Student: The target is the peptidoglycan editing factor PgeF from Coprobacillaceae.

Target sequence: MHSTNFREVSLKDGGSGMYCKDDAIIDTDALYTKDADLFLLSFHADCTPILLYSPETNIIAAIHSGWLGTTKQIISKVTKHLIEKEHCNPSTMLAYIGPCICQNCLEVMDNVIDLVKEMDFDATPFYKKTDETHYLLDNKGLNKQMLLNLGLSENNITVSPYCTVENDDLFYSYRKHKDSGRNITIIKRKAD

Starting minibinder: DEKIFFVDYGGQRVLVFFRKLKNKKKKSKDEAWVWRIRGIKDLDSKEAIEEILEKYEKKLLEN

In silico complex, binder last:
Amino acid sequence: MHSTNFREVSLKDGGSGMYCKDDAIIDTDALYTKDADLFLLSFHADCTPILLYSPETNIIAAIHSGWLGTTKQIISKVTKHLIEKEHCNPSTMLAYIGPCICQNCLEVMDNVIDLVKEMDFDATPFYKKTDETHYLLDNKGLNKQMLLNLGLSENNITVSPYCTVENDDLFYSYRKHKDSGRNITIIKRKAD
Amino acid sequence: DEKIFFVDYGGQRVLVFFRKLKNKKKKSKDEAWVWRIRGIKDLDSKEAIEEILEKYEKKLLEN
């Protein structure tokens, strides 16, 4: 299971760098690039799309994180790599967390919460028990918290107000329709 | 901060959301552009995505 794979891509990798779902790099949950005018994209229906931009190092990243990738801390792995290996300054990095399933709609059981409890910070604020075996999980909040833990400024993190399940008039949702289409979240850096 | 546009593609009305990510204190003209696209079930090709984004850029410049 490759739930936390990521890689650097460039214009040399195919001219466009677009990540198409059916022809995408297999087992890759995130891409980043130093190139301007290269699209990075994520297909999603309920999973959390996370976009990063480091203006001091001219790096953008696109990350796809469902509850498994979240509990395996894919956002932390990518962001740590950018900080430590690409020398990104977390205090000036910008993040966008796009429309995804909200806590009200993300019902999980003990097996998921057991993984959440193993995360390397106190995740108690991000789940709420609803009965003996069920919980509501704040996947969006977990991803935001991991960015904050790594030093991003809260003022630089933008979080979409939309739940893909509750706003299925605006978004595709796998939870609502298993044969649904996909939402596409795209980032590109525009150079001077 | 999000701008919303409708783009016709293949007989479908596609809803495009747009936002810029920029540091307010920087003078650099470099910026990251973010789109979200809804309403395309069969959008799985680079060419289709590029066509929609090109139409969106035209609409943005007309404002």
């Amino acid at each position: 299971m490759h739930s936390t794979n990521f890689r650097e891509v460039s214009l040399k990798d195919g001219g466009s760098g677009m990540y198409c779902k059916d022809d995408a790099i297999i087992d890759t949950d995130a891409l980043y690039t130093k190139d301007a005018d290269l699209f990075l994209l994520s297909f999603h229906a309920d999973c959390t799309p996370i976009l990063l931009y480091s203006p001091e190092t001219n790096i953008i990243a696109a990350i796809h994180s469902g509850w498994l990738g979240t509990t395996k801390q894919i956002i932390s792995k990518v962001t740590k790599h950018l900080i430590e290996k690409e020398h990104c300054n977390p205090s000036t990095m910008l993040a966008y967390i796009g429309p995804c399933i909200c806590q009200n709609c993300l019902e999980v059981m003990d097996n998921v919460i057991d993984l959440v409890k193993e995360m390397d910070f106190d995740a108690t604020p991000f789940y709420k028990k609803t009965d003996e075996t069920h919980y509501l999980l704040d996947n969006k909040g977990l991803n935001k918290q991991m960015l904050l833990n790594l030093g991003l400024s809260e003022n630089n993190i933008t979080v979409s107000p939309y739940c893909t399940v509750e706003n299925d008039d605006l978004f595709y949702s796998y939870r609502k329709h298993k044969d649904s289409g996909r939402n596409i979240t795209i980032i590109k850096r525009k150079a001077d | 901060d999000e701008k919303i546009f409708f783009v016709d593609y293949g007989g479908q009305r596609v809803l495009v959301f747009f936002r810029k990510l920029k540091n307010k204190k920087k003078k650099s003209k470099d910026e990251a552009w973010v789109w979200r696209i809804r309403g395309i079930k069969d959008l799985d090709s680079k060419e289709a995505i590029e066509e929609i984004l090109e139409k969106y850029e035209k609409k943005l410049l007309e404002n």

Tutor: All structures and changes in binding here are computed predictions, unconfirmed by measurement.

Student: What happens in the first trial, W35F/R36E?

Tutor: It is expected to help greatly and becomes the running best. Both swaps sit in the binder's third strand, which pairs with a target strand. Phe35 keeps the backbone hydrogen bond and packing that Trp35 makes with target Ile186, though it loses target Phe39. Binder Arg36 hydrogen-bonds to target Tyr96; Glu36 instead bonds to Thr185, still packing against Pro99. The shorter, acidic side chain may fit there better, but neither swap can take sole credit.

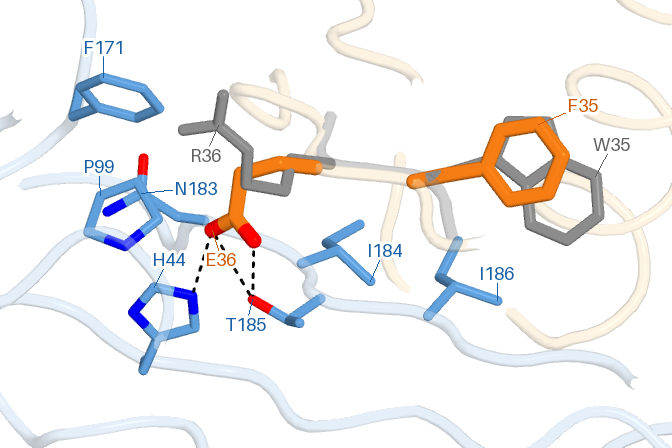
W35F/R36E near target His44, Pro99, Thr185 and Ile186, with old side chains gray, new ones orange and target residues blue. The close-ups each come from a single predicted structure, whose polar contacts are dashed; the text goes by what most predictions agree on, which may be fewer bonds.

Student: And A32I/V34E/K46L/I49F?

Tutor: That scores far below the running best and is dropped. No reliable bound structure emerges, so only the old contacts are known. Binder Ala32 and Val34 rest on a hydrophobic patch of target Leu51, Tyr53, Tyr96 and Ile187, where extra bulk or a buried charge could be costly. In the binder's helix, Lys46 bonds to the backbone of target Gly14, and Ile49 lies against target Phe39 and Ile184. Any of the swaps could contribute.

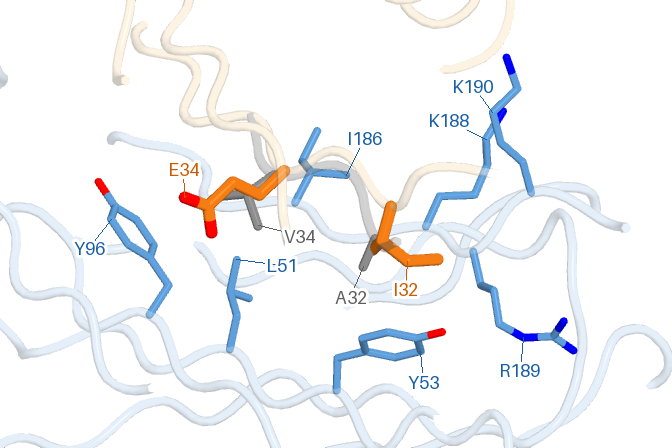
A32I/V34E beside target Leu51, Tyr53 and Tyr96.

Student: How does L15A/L21A/F35H/I37V fare?

Tutor: It is expected to hurt badly, leaving no dependable placement, and is discarded. Leu21, in the binder's second strand, covers target Tyr53, Leu94 and Tyr96, which alanine is probably too short to do. His35 puts a more polar ring where the binder meets target Ile186. Binder Leu15 only grazes the target and Ile37 binds through its backbone, so their part is less obvious.

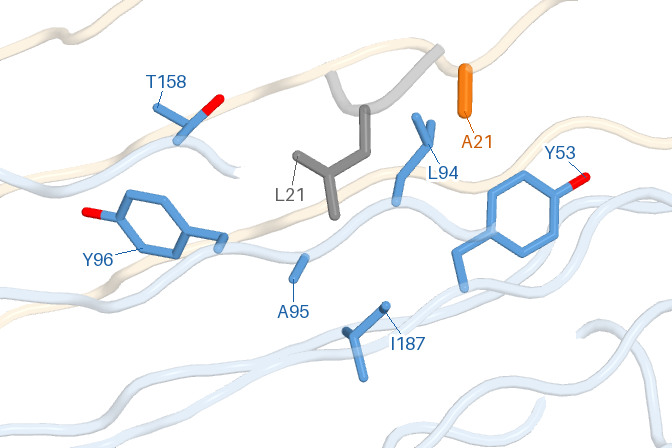
L21A with target Tyr53, Leu94 and Tyr96.

Student: What about I49A/L53N, in the binder's helix?

Tutor: The pair scores well below the running best, a large loss, and is rejected. Binder Ile49 and Leu53 together cover target Phe39, Ile184 and Ile186. Ala49 merely brushes target Leu41, and Asn53 hardly reaches Phe39 or Ile186. I infer that this oily surface needs nonpolar side chains long enough to meet it.

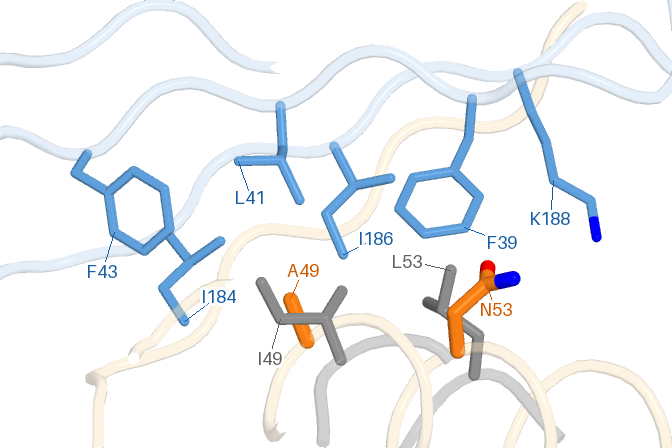
I49A/L53N facing target Phe39, Leu41, Ile184 and Ile186.

Student: What does R19K do?

Tutor: It is expected to hurt, so Arg19 stays. From the binder's second strand, either side chain lies against target Tyr96 and Thr158, so the contacts don't explain the loss. Perhaps arginine's flat guanidinium group suits the tyrosine ring better than lysine's amine does.

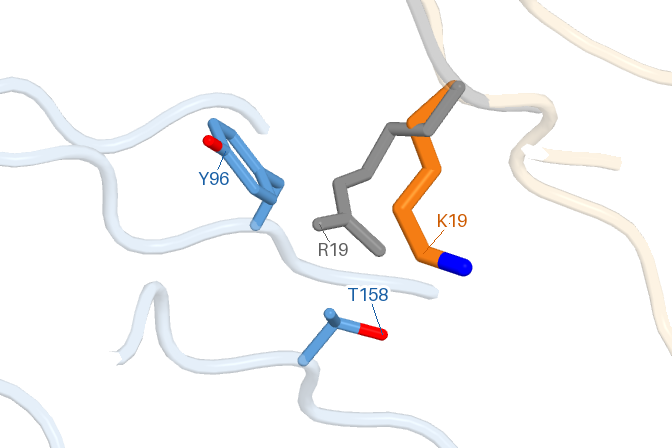
R19K next to target Tyr96 and Thr158.

Student: And I40P, in the loop after the third strand?

Tutor: This swap scores above the running best and replaces it. Both isoleucine and proline only skim target Tyr172, but neighboring binder Lys41 gains hydrogen bonds to target Tyr172 and Asp179, while binder Gly39 loses one to Arg182. Proline restricts the backbone, so it may hold the loop in a favorable shape.

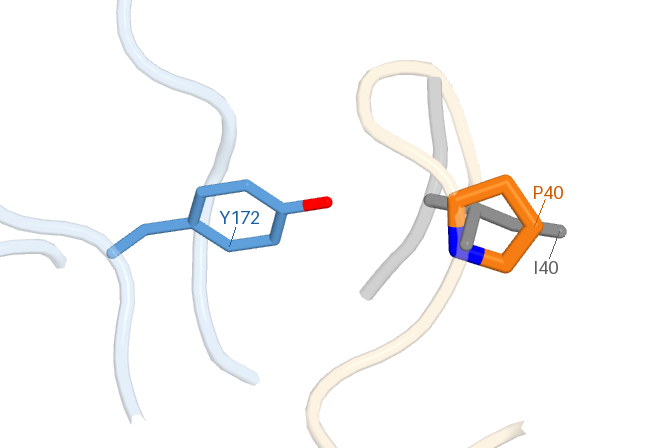
I40P beside target Tyr172.

Student: How about K24L/E31L/V34L/K46M?

Tutor: It is expected to hurt severely, with no trustworthy complex, and is set aside. Binder Lys24 bonds to the backbone of target Asn155, Glu31 lies along target Lys190, and Lys46 only grazes the target around Gly15. Leu34 keeps the nonpolar character of binder Val34 but may crowd target Leu51 and Tyr96. That is a guess, since the swaps come together.

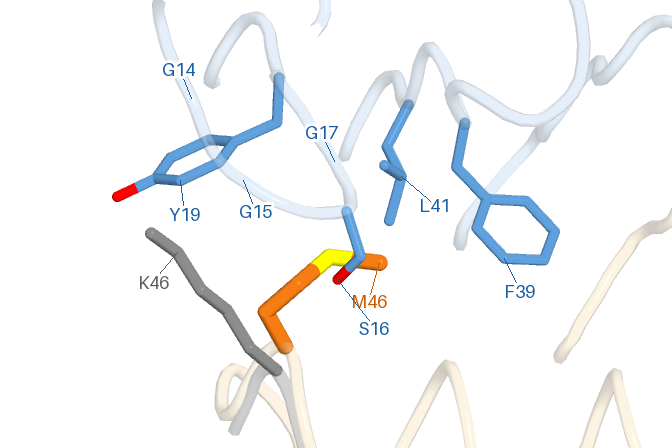
K46M near target Gly14, Gly15, Ser16 and Gly17.

Student: What comes of K24V/I49N?

Tutor: It scores below the running best and is not kept. Binder Val24 gives up the lysine's hydrogen bond to target Asn155. Binder Ile49 now sits on target Leu41 and Ile184, whereas Asn49 meets Leu41 and Phe43. A polar amide there probably sheds water without finding a bonding partner, though the lost bond may matter too.

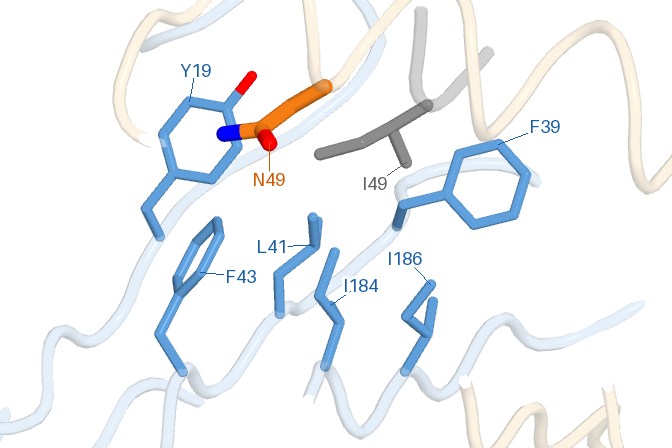
I49N among target Leu41, Phe43 and Ile184.

Student: And N23L/K29S/G39R/Y56L?

Tutor: These are expected to help, and the running best takes them all. Binder Asn23 scarcely reaches target Leu94, while Leu23 settles against Pro55, Thr92 and Leu94. Binder Arg39 keeps the glycine's backbone bond to target Tyr172 and adds packing on Phe43 and Ile184. Binder Ser29 and Leu56 make only glancing contact. The added packing from the two loops is a plausible, unisolated cause.

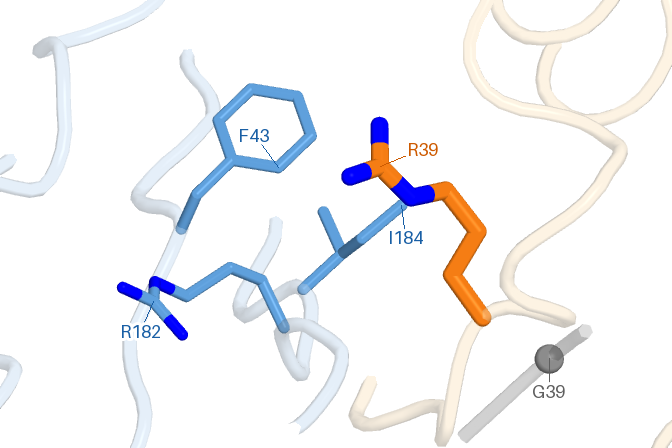
G39R with target Phe43, Arg182 and Ile184.

Student: What about E2N/F17E/D30M/A32M?

Tutor: The set scores far below the running best, cannot be placed with confidence, and is dropped. Binder Phe17 nestles against target Tyr162, Leu170 and Phe171, a poor setting for glutamate's charge. Met32 may overfill the space binder Ala32 occupies by target Tyr53 and Ile187. Binder Glu2 hardly touches the target. Replacing binder Asp30 removes a like charge near target Asp192, but any benefit is hidden.

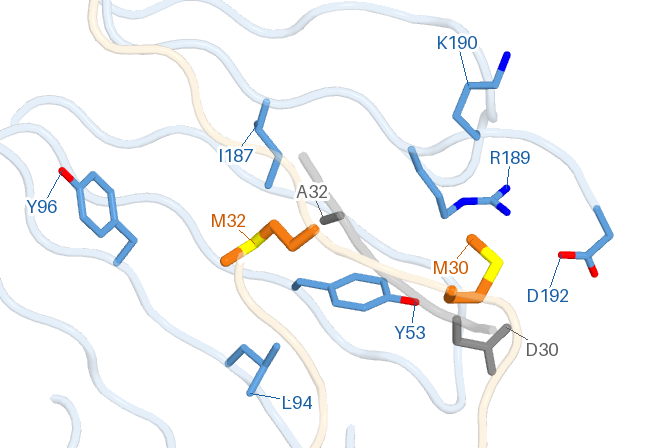
D30M/A32M near target Tyr53, Ile187 and Asp192.

Student: How does L21E/I37M turn out?

Tutor: It is expected to hurt a great deal, so the running best stands. There is no credible bound model. Glu21 would bring charge to the patch of target Tyr53, Leu94 and Tyr96 that binder Leu21 covers. Binder Ile37 both pairs with and packs against target Ile184, and methionine lacks the beta branching that favors strands. Either could be responsible.

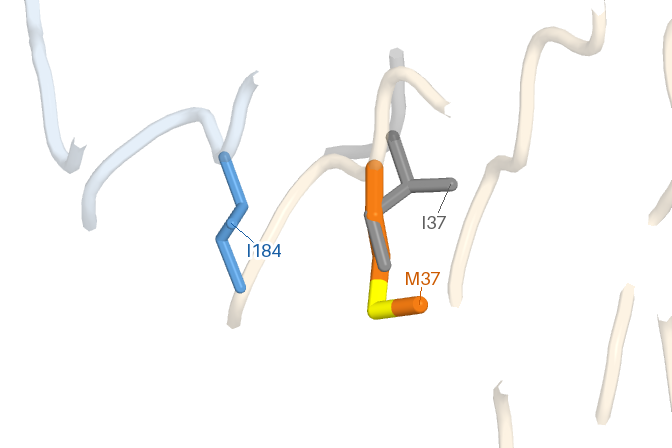
I37M beside target Ile184.

Student: And D30K/E31S/R38P/E50K?

Tutor: This scores above the running best and is carried forward. Binder Asp30 sits near the similarly negative target Asp192; Lys30 removes that likely repulsion and bonds to target Asn58 and the backbone of Pro55. Binder Ser31 preserves the backbone bonds to target Tyr53 and Lys190. Binder Pro38 retains the arginine's packing on target Leu170 and Phe171, though not Tyr172, and adjacent Arg39 gains a bond to target Asp168. Binder Lys50, like the glutamate, only brushes target Ser16. The credit cannot be divided.

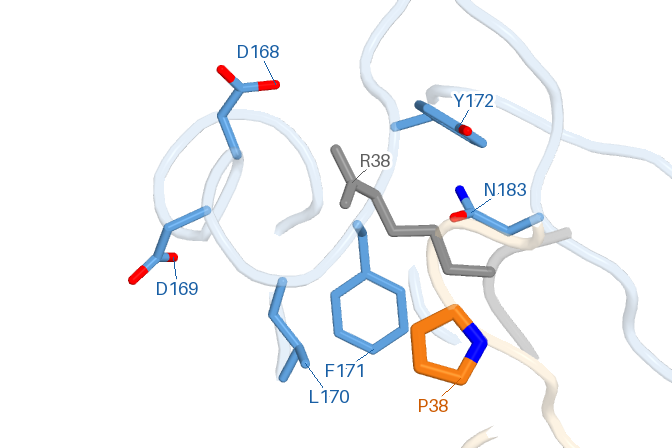
R38P with target Asp168, Leu170, Phe171 and Tyr172.

Student: What does K22R/L61K do?

Tutor: It scores about level with the running best and is not adopted. Lysine and arginine at binder position 22 both just graze target Leu94, and neither residue at 61 holds a steady contact, so little change makes sense.

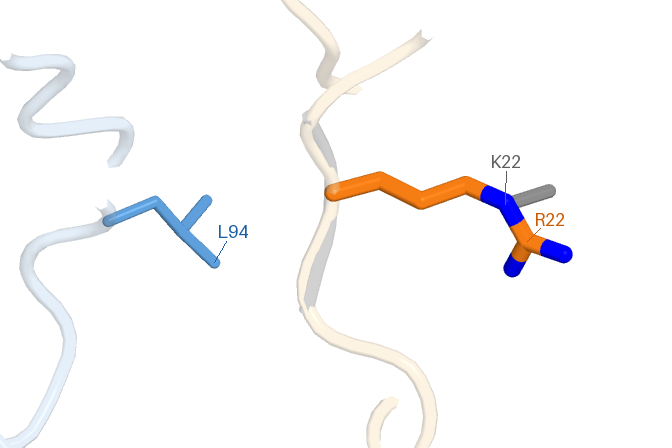
K22R next to target Leu94.

Student: And K22R/K26S?

Tutor: It is expected to make no real difference, and the running best stays. Binder Arg22 again skims target Leu94, while Ser26 loses only the lysine's faint touch on target Thr92. These loop positions seem peripheral.

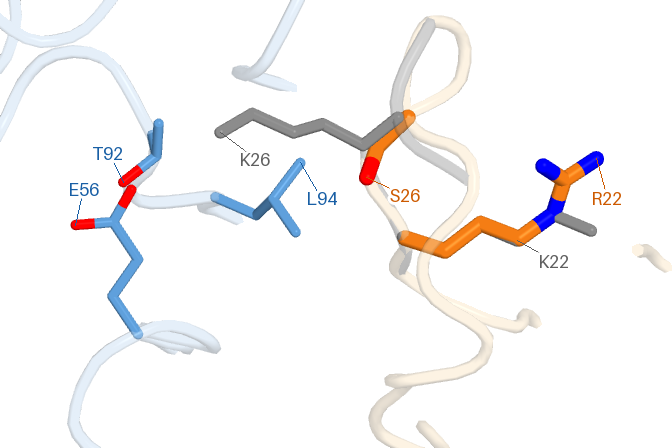
K22R/K26S near target Glu56, Thr92 and Leu94.

Student: How about K24M/S29T/P38I/P40A?

Tutor: That is expected to hurt and is rejected. Binder positions 24 and 29 have little or no contact either way, and Ile38 meets target Leu170 and Phe171 as the proline does. By now binder Pro40 packs against target Tyr172, Arg182 and Ile184, but Ala40 keeps only the backbone bond to Tyr172. Binder Arg39 also loses its salt bridge with target Asp168. Removing both prolines may loosen the loop.

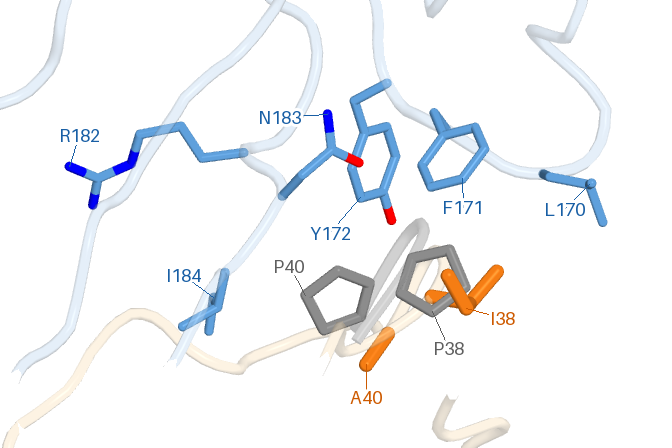
P38I/P40A with target Leu170, Phe171, Tyr172, Arg182 and Ile184.

Student: Which design is best overall?

Tutor: The one reached with D30K/E31S/R38P/E50K, which also carries W35F/R36E, I40P and N23L/K29S/G39R/Y56L. It scores far above the start, with a confidently predicted interface.

Final sequence: DEKIFFVDYGGQRVLVFFRKLKLKKKKSSKSAWVFEIPRPKDLDSKEAIKEILEKLEKKLLEN

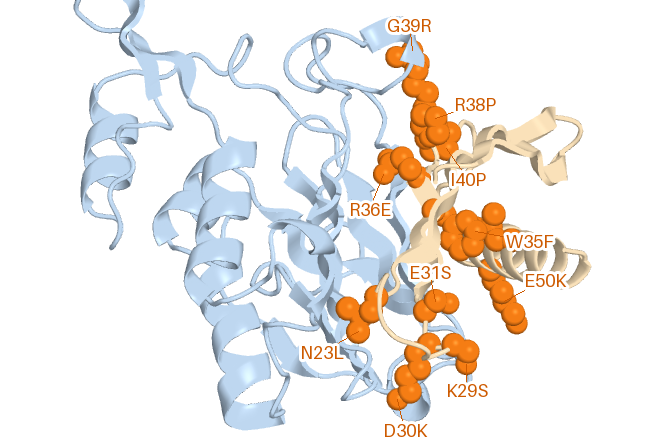
The whole final complex, with the target pale blue, the binder pale orange and side chains that differ from the start as orange spheres.

Student: So what does this target want from a binder?

Tutor: The predictions favor a strand, binder residues 31 to 37, whose backbone pairs with target Ile184, Ile186, Lys188 and Lys190. They favor closely fitting nonpolar side chains around it: Leu21, Leu23, small Ala32 and Val34 over the patch around target Tyr53, Leu94 and Tyr96; Phe35 and Ile37 on target Ile186; and helix residues Ile49 and Leu53 over target Phe39, Leu41 and Phe43.

Polar groups appear to work where they have partners: binder Glu36 with target His44 and Thr185, Lys30 with Asn58, Arg39 with Asp168, and Glu57 with Lys188. Binder position 19 prefers arginine to lysine, and 40 prefers proline to isoleucine, with Pro38 nearby on target Leu170 and Phe171.

The predictions argue against charged or polar residues at binder positions 17, 21, 34, 35, 49 and 53, shrinking 21 or 49, enlarging 32 or 34, and an acid beside target Asp192. Those warnings come from combined swaps, so each is less certain than the single-swap results at 19 and 40.